# A nanobody against a bacterial response regulator receiver protein

A lone tryptophan ends the chain of our target, a bacterial response regulator receiver protein. Together with nearby helices and loops, it forms the site modelled here with a nanobody. Every structure and binding effect below is a computed prediction, and none is an experimental finding.

Target sequence: MTKKTKSVLIVDDNQQLRELVRLTLAFSEYQLHEAENAIEALQLIKQIRPDVILLDIMMPGDLNGLDVCAQIKSDPNIRDTRVIILSAKGQKMDLVAGDLVGADAYFVKPFSPISLLESIDGHAPPNRQW

Starting nanobody: EVQLVESGGGLVQPGGSLRLSCAASGSISNIIIMAWYRQAPGKGRELVAGIYSDGGTRYADSVKGRFTISRDNAKNTLYLQMNSLRPEDTAVYYCAFLLRGRLRRGIFLYWGQGTLVTVSS

Modelled complex:
């Protein structure tokens, strides 16, 4: 069965940011889901198998966004999920950490709506060398 | 604080093998991933292989089938078995550990000093 409507999981503890992303994506007919922390995100990933995950690094709790990415990319059954990391700072250490865990793309907040849409569709280049 | 020391680099002919080791000392807990990077002259560092805390692995396309990453859980040692070496594998190899902060704070990335691998006839 072809995937005509992409499912996107937004993982960020900041409600205002999730709303911004939701509004940005509203014009593109995605199926949107939200999580506020890493544990909730991991449960939803198993349940809905999203096509794309927008994933904040720093979240409260025992696990962070890099742990979520690592668990996705270490599992052969779900490692093809596109993981886009969102970072507030854009420091080289955050970029290297994203590359290390296997993230597919990396964005610094605030980000261009057009660039985000392109990355969700798979057109933005992945994180590379630093 | 964590300290990483690589060893096992050297000069080897094309088609040869080397085994790199990365010994970790200090407070090692909450590992997200351990990996090998390499940096060829005039180029940036690139991921070679990684092993996640649950044992899952990832490899750069250029080394798949030739290199094997592994670890010794008891000794906090990371390995890279490099077979069928090619001249383009010539680089300084670095190990990297990514740890989650022990008290739910921060992300800590540690690097070794590197070990040189030269593949030349």
């Amino acid at each position: 069965m072809t995937k005509k409507t992409k499912s996107v999981l937004i993982v960020d503890d900041n409600q205002q940011l999730r709303e911004l992303v939701r509004l940005t994506l509203a014009f593109s007919e995605y199926q949107l889901h939200e999580a506020e922390n890493a544990i909730e995100a991991l449960q939803l990933i198993k349940q809905i198998r999203p096509d794309v995950i927008l994933l904040d690094i720093m979240m409260p709790g025992d696990l962070n966004g890099l742990d979520v990415c690592a668990q996705i990319k270490s599992d052969p059954n779900i490692r093809d999920t596109r993981v886009i990391i969102l970072s507030a700072k854009g420091q080289k250490m955050d970029l290297v950490a994203g590359d290390l865990v296997g993230a597919d793309a990396y964005f610094v907040k605030p980000f261009s709506p057009i660039s985000l849409l392109e990355s969700i569709d798979g057109h933005a280049p992945p994180n590379r060398q630093w | 604080e964590v300290q990483l020391v690589e060893s096992g680099g050297g000069l080897v002919q094309p088609g040869g093998s080397l085994r790199l080791s990365c010994a970790a000392s200090g407070s090692i807990s909450n590992i997200i991933i351990m990996a090998w990077y390499r940096q060829a002259p005039g180029k940036g560092r690139e991921l070679v292989a990684g092993i996640y805390s649950d044992g899952g692995t990832r490899y750069a396309d250029s080394v798949k089938g030739r290199f094997t990453i592994s670890r010794d859980n008891a000794k906090n040692t990371l390995y890279l078995q490099m077979n069928s070496l090619r001249p383009e594998d010539t680089a300084v190899y670095y190990c990297a550990f990514l740890l989650r902060g022990r008290l739910r704070r921060g992300i800590f990335l540690y690097w070794g000093q590197g070990t040189l691998v030269t593949v030349s006839s």

Numbering runs sequentially along each chain, without an antibody scheme. Residues belong to the nanobody unless marked as the target's. Its framework meets target Trp130, while its three binding loops, CDR1, CDR2 and CDR3, reach across the rest of the site. Each step is built on and compared with the reference, the best design so far, beginning with the starting nanobody.

## CDR1 and CDR3 around target Asp67

Q: Briefly, what does Ile32Thr/Ile107Leu do to predicted binding?

A: It impairs it greatly. In CDR1, Ile32 rests against target Asp67, whereas the smaller, polar threonine only grazes target Ala70. In CDR3, leucine keeps Ile107's contact with target Leu66 but loses target Asn64, and Arg100 leaves target Leu63. Looser packing may be the cost.

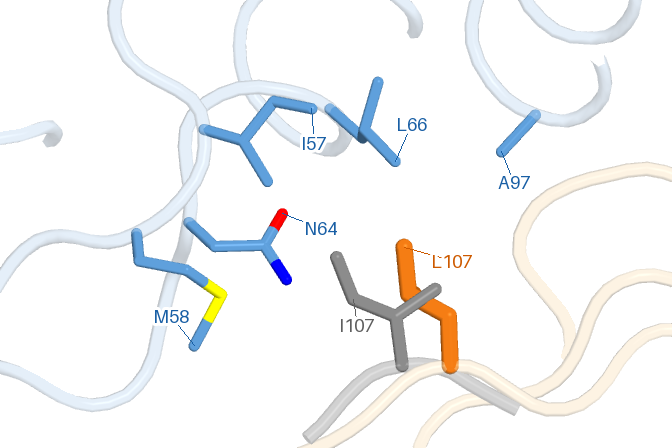
Ile107Leu near target Asn64 and Leu66, with the old side chain gray, the new one orange and target residues blue. Dashes in these pictures mark polar contacts in a single prediction; the discussion ignores those that don't recur across predictions.

Q: Does predicted binding rise after Ile32Tyr/Arg100Leu?

A: No, it falls steeply, and the model cannot place the nanobody reliably. Arg100 of CDR3 normally forms a salt bridge with target Asp67 and hydrogen-bonds to the backbone of target Asp62. A leucine side chain can do neither, though the bulkier Tyr32 may also interfere.

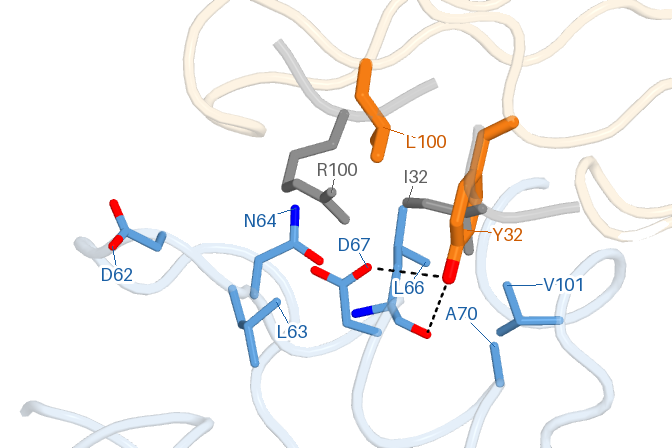
Ile32Tyr/Arg100Leu near target Asp62, Leu63 and Asp67.

## CDR2 and its neighbours on the target helices

Q: What verdict would you give Ile33Tyr/Tyr52Asn for predicted binding?

A: Strongly unfavourable, with no dependable pose. In the reference, Ile33 of CDR1 touches target Leu100 and Val101. Tyr52 of CDR2 lies against target Ala70, Lys73, Ser74 and Val101, hydrogen-bonding to the last one's backbone. Asparagine probably covers too little of this surface, while Tyr33 may crowd it.

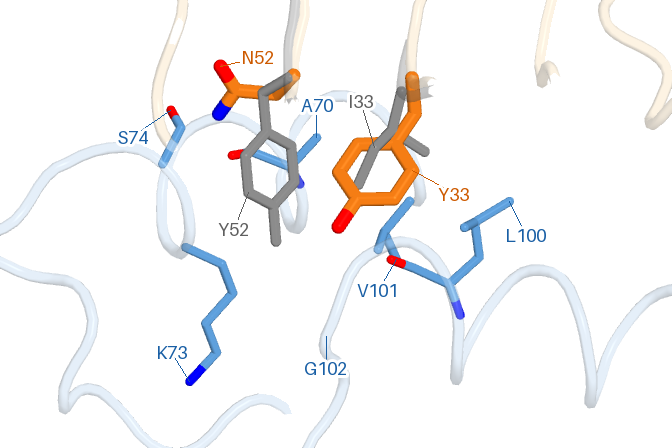
Ile33Tyr/Tyr52Asn laid onto the earlier pose, near target Ala70, Leu100 and Val101.

Q: Is Tyr52Arg/Leu109Arg a predicted help, a hindrance or neither?

A: A major hindrance, leaving the placement uncertain. Leu109 of CDR3 normally sits against the nonpolar target residues Met93 and Val96, and Tyr52 against target Lys73. Arginines could bury a charge at the first spot and meet a like charge at the second.

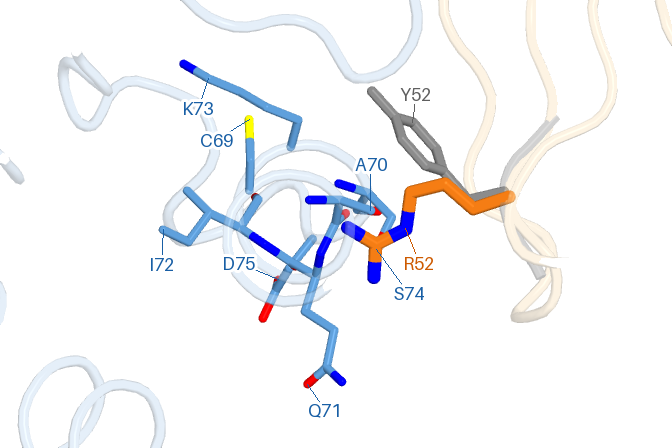
Tyr52Arg laid onto the earlier pose, near target Ala70, Lys73 and Ser74.

Q: Does the Ile33Leu/Asp54Asn variant lose predicted affinity?

A: Yes, affinity is lost. Asn54 in CDR2 preserves the aspartate's hydrogen bond to target Ser74. Leu33 keeps target Leu100 but lets go of target Val101, and Thr57's backbone loses its bond to target Arg79. Leucine's different branching may fit less well.

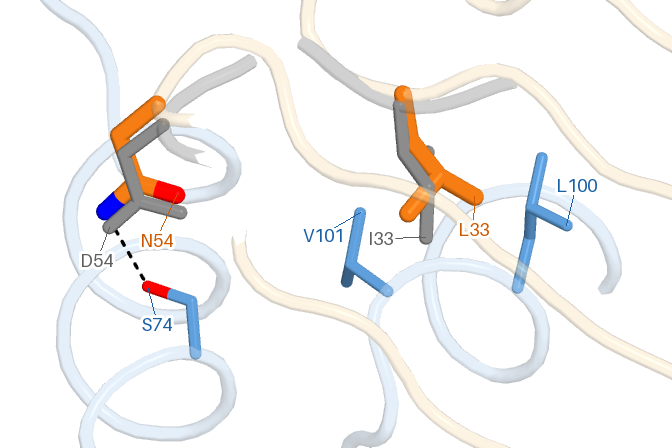
Ile33Leu/Asp54Asn beside target Ser74, Leu100 and Val101.

Q: In brief, how does Tyr52Gln/Asp54Tyr affect predicted binding?

A: It impairs it severely, and no trustworthy pose emerges. Glutamine lacks Tyr52's broad ring, and a large tyrosine replaces the short side chain that bonds to target Ser74. Either could unseat CDR2.

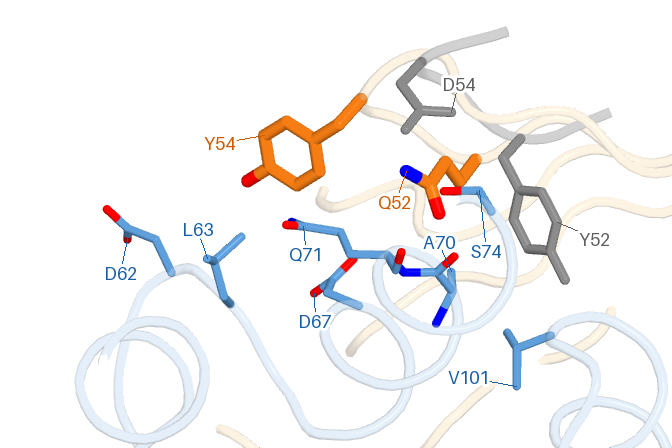
Tyr52Gln/Asp54Tyr near target Ala70, Ser74 and Val101.

Q: Determine whether predicted binding rises after Ala35Pro/Arg58Thr.

A: No, it drops sharply, with the pose unresolved. Arg58 of CDR2 normally hydrogen-bonds to the backbones of target Asp99 and Leu100, which threonine is probably too short to reach. Ala35 only brushes target Leu100, but proline could distort the strand at the end of CDR1.

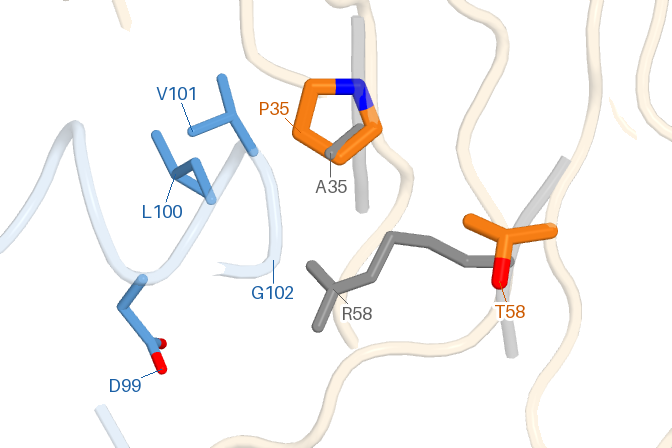
Ala35Pro/Arg58Thr near target Asp99, Leu100 and Val101.

## CDR3 and the loops beside it

Q: What is your verdict on Ile32Phe/Leu98Pro?

A: Unfavourable; predicted binding goes far down, and the model settles on no convincing arrangement. Leu98, at the base of CDR3, normally contacts target Ala97 and Leu100. Proline shortens that reach and restricts the backbone, while Phe32 may be too bulky beside target Asp67.

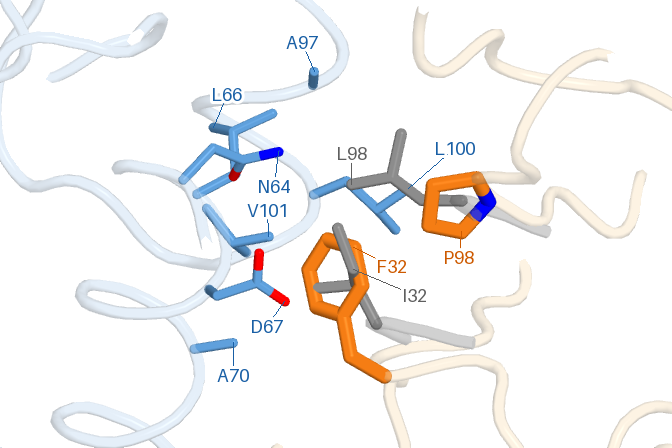
Ile32Phe/Leu98Pro laid onto the earlier pose, near target Asp67, Ala97 and Leu100.

Q: Would you expect Asp54Asn/Arg104Ser to help binding, hinder it or do neither?

A: It is a predicted help, and this design becomes the reference. Arg104 in CDR3 has no lasting target contact, whereas serine hydrogen-bonds to the backbones of target Gly61, Asp62 and Leu63. Asn54 retains the bond to target Ser74. The gain comes despite Arg58 approaching the similarly charged target Arg128. Because Asn54 appears in both a gain and a loss, Ser104 is a plausible contributor here and Leu33 a plausible culprit earlier.

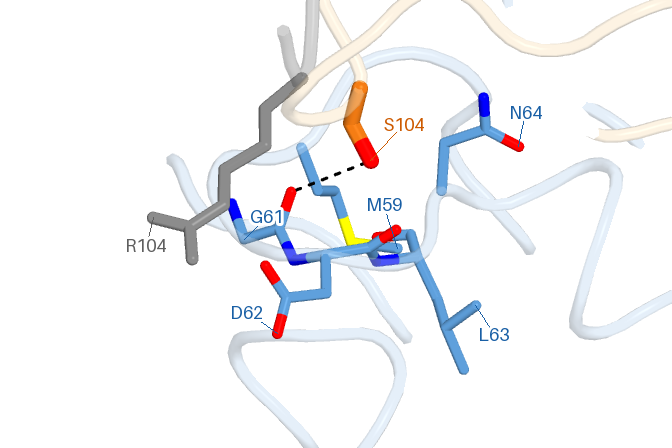
Arg104Ser beside target Gly61, Asp62 and Leu63.

Q: Does Ile33Leu/Ser104Thr cost predicted affinity?

A: Yes, a great deal. Leu33 again misses target Val101, and threonine holds none of serine's bonds to the target loop. New contacts from Arg105 to target Pro60 and Trp111 to target Trp130 evidently do not compensate, nor does Arg58's departure from target Arg128.

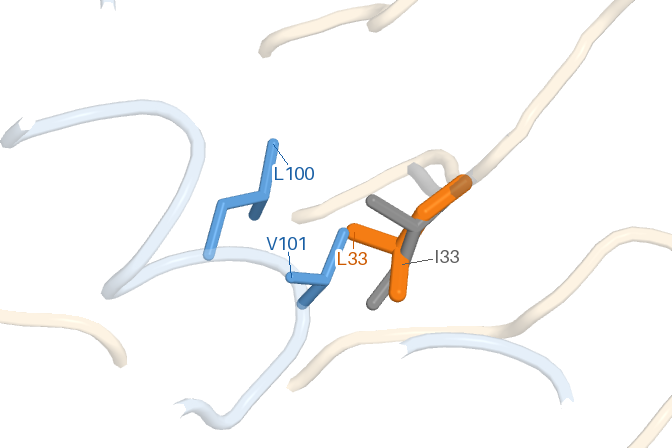
Ile33Leu beside target Leu100 and Val101.

Q: Briefly: Thr57Trp/Arg100Tyr and predicted binding?

A: The pair impairs it heavily. Trp57 keeps the bond to target Arg79, which uses the nanobody's backbone. Tyr100 lies along target Asp62, Leu63 and Asn64 and bonds to the backbone of target Gly61, but gives up the salt bridge to target Asp67. Framework Tyr37 also loses its bond to target Asp99. The new packing seems a poor exchange for these polar links.

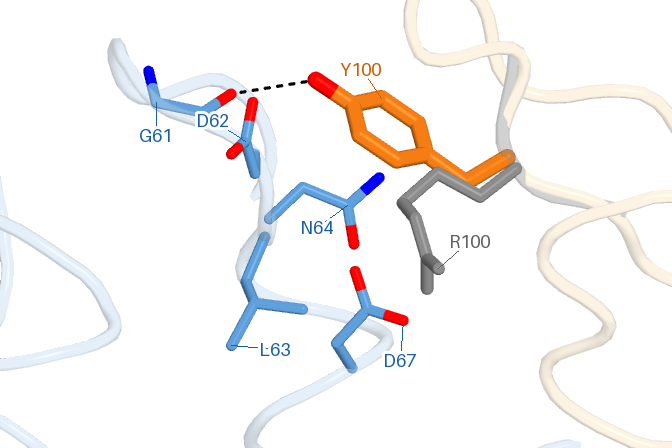
Arg100Tyr among target Gly61, Asp62, Asn64 and Asp67.

Q: Does modelled binding go up after Ile32His/Tyr52Leu?

A: No, it plunges, and the nanobody's position becomes doubtful. Ile32 only skims the target in this reference, near target Asp67, and histidine brings a polar ring there. Leucine cannot supply Tyr52's side-chain hydrogen bonding, which may matter beside target Val101.

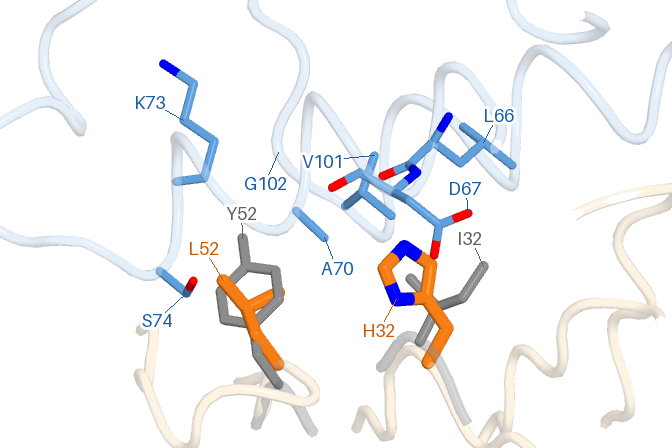
Ile32His/Tyr52Leu laid onto the earlier pose, near target Asp67, Ala70 and Val101.

Q: How would you judge Ile33Ala/Ser104Pro?

A: Favourable; predicted binding goes up, and both changes join Asn54 in the new reference. Yet Ala33 scarcely reaches target Leu100 and Val101, and Pro104 gives up serine's hydrogen bonds. The added contacts lie elsewhere: Ile32 meets target Leu66, Ala35 meets target Leu100, and Tyr37 bonds to that leucine's backbone. Arg58 also leaves target Arg128. Alanine may let its neighbours settle closer, and proline may steady CDR3, but their effects cannot be separated.

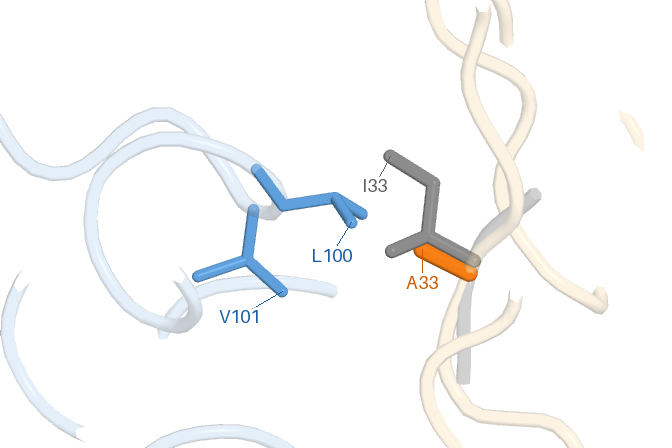
Ile33Ala beside target Leu100 and Val101.

Q: Is Arg102Gly/Arg105Gly a help, a hindrance or neither in the model?

A: A large hindrance. Position 102 has no stable target contact before or after. Arg105 hydrogen-bonds to the backbone of target Gly61, whereas glycine merely grazes target Met58, and Arg58 loses its bond to target Leu100. Two glycines may also make CDR3 too flexible.

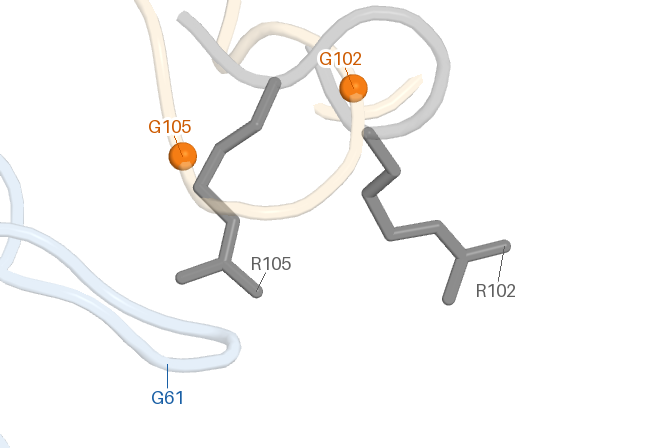
Arg102Gly/Arg105Gly near target Gly61, with the old binder laid onto the new pose.

## Across CDR2 and CDR3

Q: Is the Tyr52Leu/Arg105Lys variant predicted to lose affinity?

A: Yes, it is. Leu52 touches the same target residues as tyrosine but lacks the bond to target Val101's backbone. Lys105 keeps the bond to target Gly61 and adds contacts with target Met58 and Met59. Despite some gains elsewhere, Tyr37's backbone-directed bond and Leu98's packing, both to target Leu100, disappear. Matching tyrosine's packing alone appears insufficient.

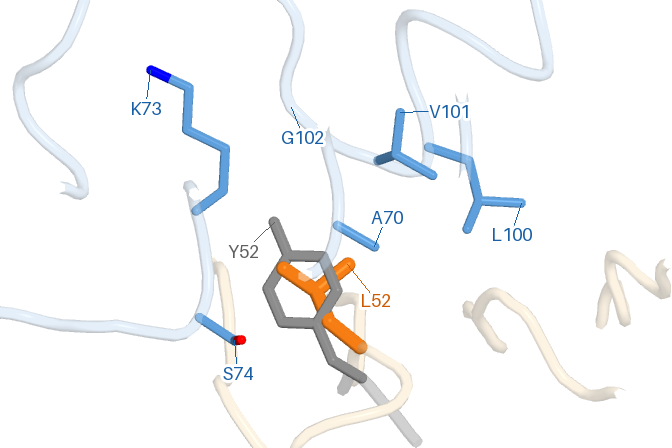
Tyr52Leu among target Ala70, Lys73, Ser74 and Val101.

Q: In short, what does Tyr52Ser/Leu98Phe do to predicted binding?

A: It impairs it drastically, leaving no credible pose. Serine keeps a hydroxyl but lacks tyrosine's ring and reach. Phenylalanine may overfill Leu98's place against target Ala97 and Leu100.

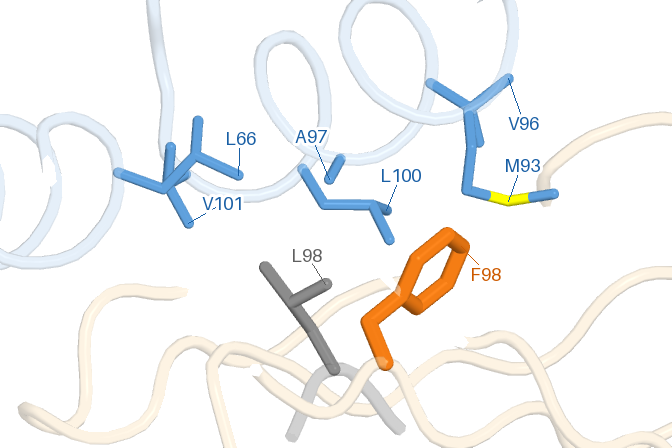
Leu98Phe near target Val96, Ala97 and Leu100.

Q: Determine whether Asn54His/Gly56Tyr raises predicted binding.

A: No, it lowers it substantially. Gly56 in CDR2 hardly touches the target, while tyrosine lies against target Lys73, Ser74 and Arg79 and hydrogen-bonds to the arginine. However, His54 loses the bond to target Ser74, and Thr57 loses its own to target Arg79. The larger side chains may displace the loop.

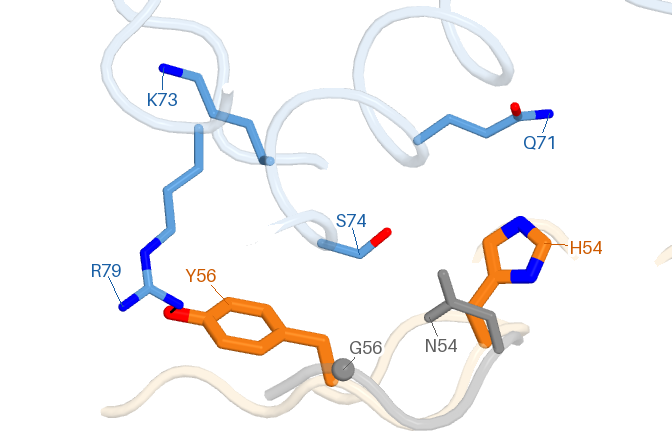
Asn54His/Gly56Tyr near target Lys73, Ser74 and Arg79.

Q: What verdict does Gly56Asp/Arg100Lys earn for predicted binding?

A: Unfavourable, by a wide margin. Asp56, like glycine, only brushes target Ser74. Lys100 keeps the salt bridge to target Asp67 and the bond to target Asp62, but loses arginine's packing against target Leu63 and Asp67. Ile32 leaves target Asp67 and Thr57 leaves target Arg79, although Arg58 gains a salt bridge to target Asp99. Charge alone may not replace arginine's flat end group, or the loop may need glycine at 56.

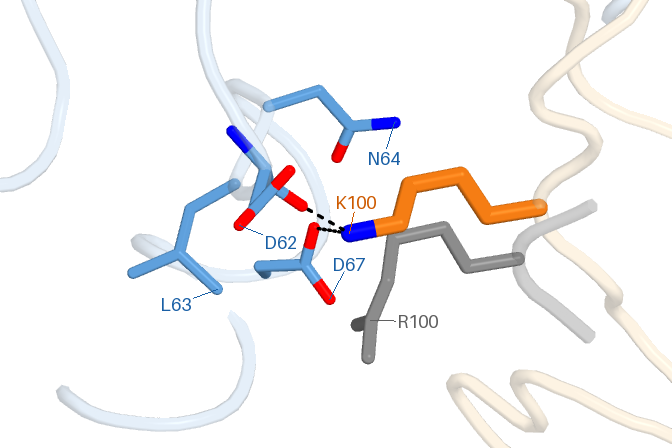
Gly56Asp/Arg100Lys is represented by Arg100Lys, beside target Asp62, Leu63 and Asp67.

## The interface as a whole

The best design carries Ile33Ala/Asp54Asn/Arg104Pro. It is predicted to bind far better than the starting nanobody, with a confidently modelled interface.

Final nanobody: EVQLVESGGGLVQPGGSLRLSCAASGSISNIIAMAWYRQAPGKGRELVAGIYSNGGTRYADSVKGRFTISRDNAKNTLYLQMNSLRPEDTAVYYCAFLLRGRLPRGIFLYWGQGTLVTVSS

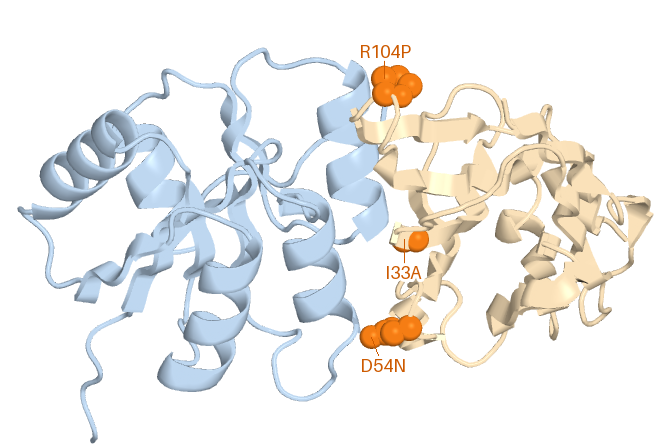
The final complex, with the target pale blue, the nanobody pale orange and side chains that differ from the start as orange spheres.

Since every step pairs two changes, preferences at single positions remain inferences. The predictions favour Tyr52 for combining broad packing with a bond to target Val101's backbone, and Arg100 for combining packing with a salt bridge to target Asp67. They favour a short hydrogen-bonding residue at 54 for target Ser74, glycine at 56, and arginines at 58 and 105 that reach the target's backbone.

The nonpolar contacts favour aliphatic side chains: Ile32 and Ile107 by target Leu66, Leu98 by target Ala97 and Leu100, and Leu109 by target Met93 and Val96. In the framework, which no step varies, Tyr37 holds target Asp99 and Leu100, while Arg45 and Trp111 meet target Trp130. Alanine at 33 with proline at 104 is the preferred pairing, although neither makes a firm contact.

The predictions argue against replacing Tyr52 or Arg100, adding rings at 32, 33, 54 or 56, and putting proline at 35 or 98. They also disfavour leucine at 33, charge at 109 and trading both Arg102 and Arg105 for glycine.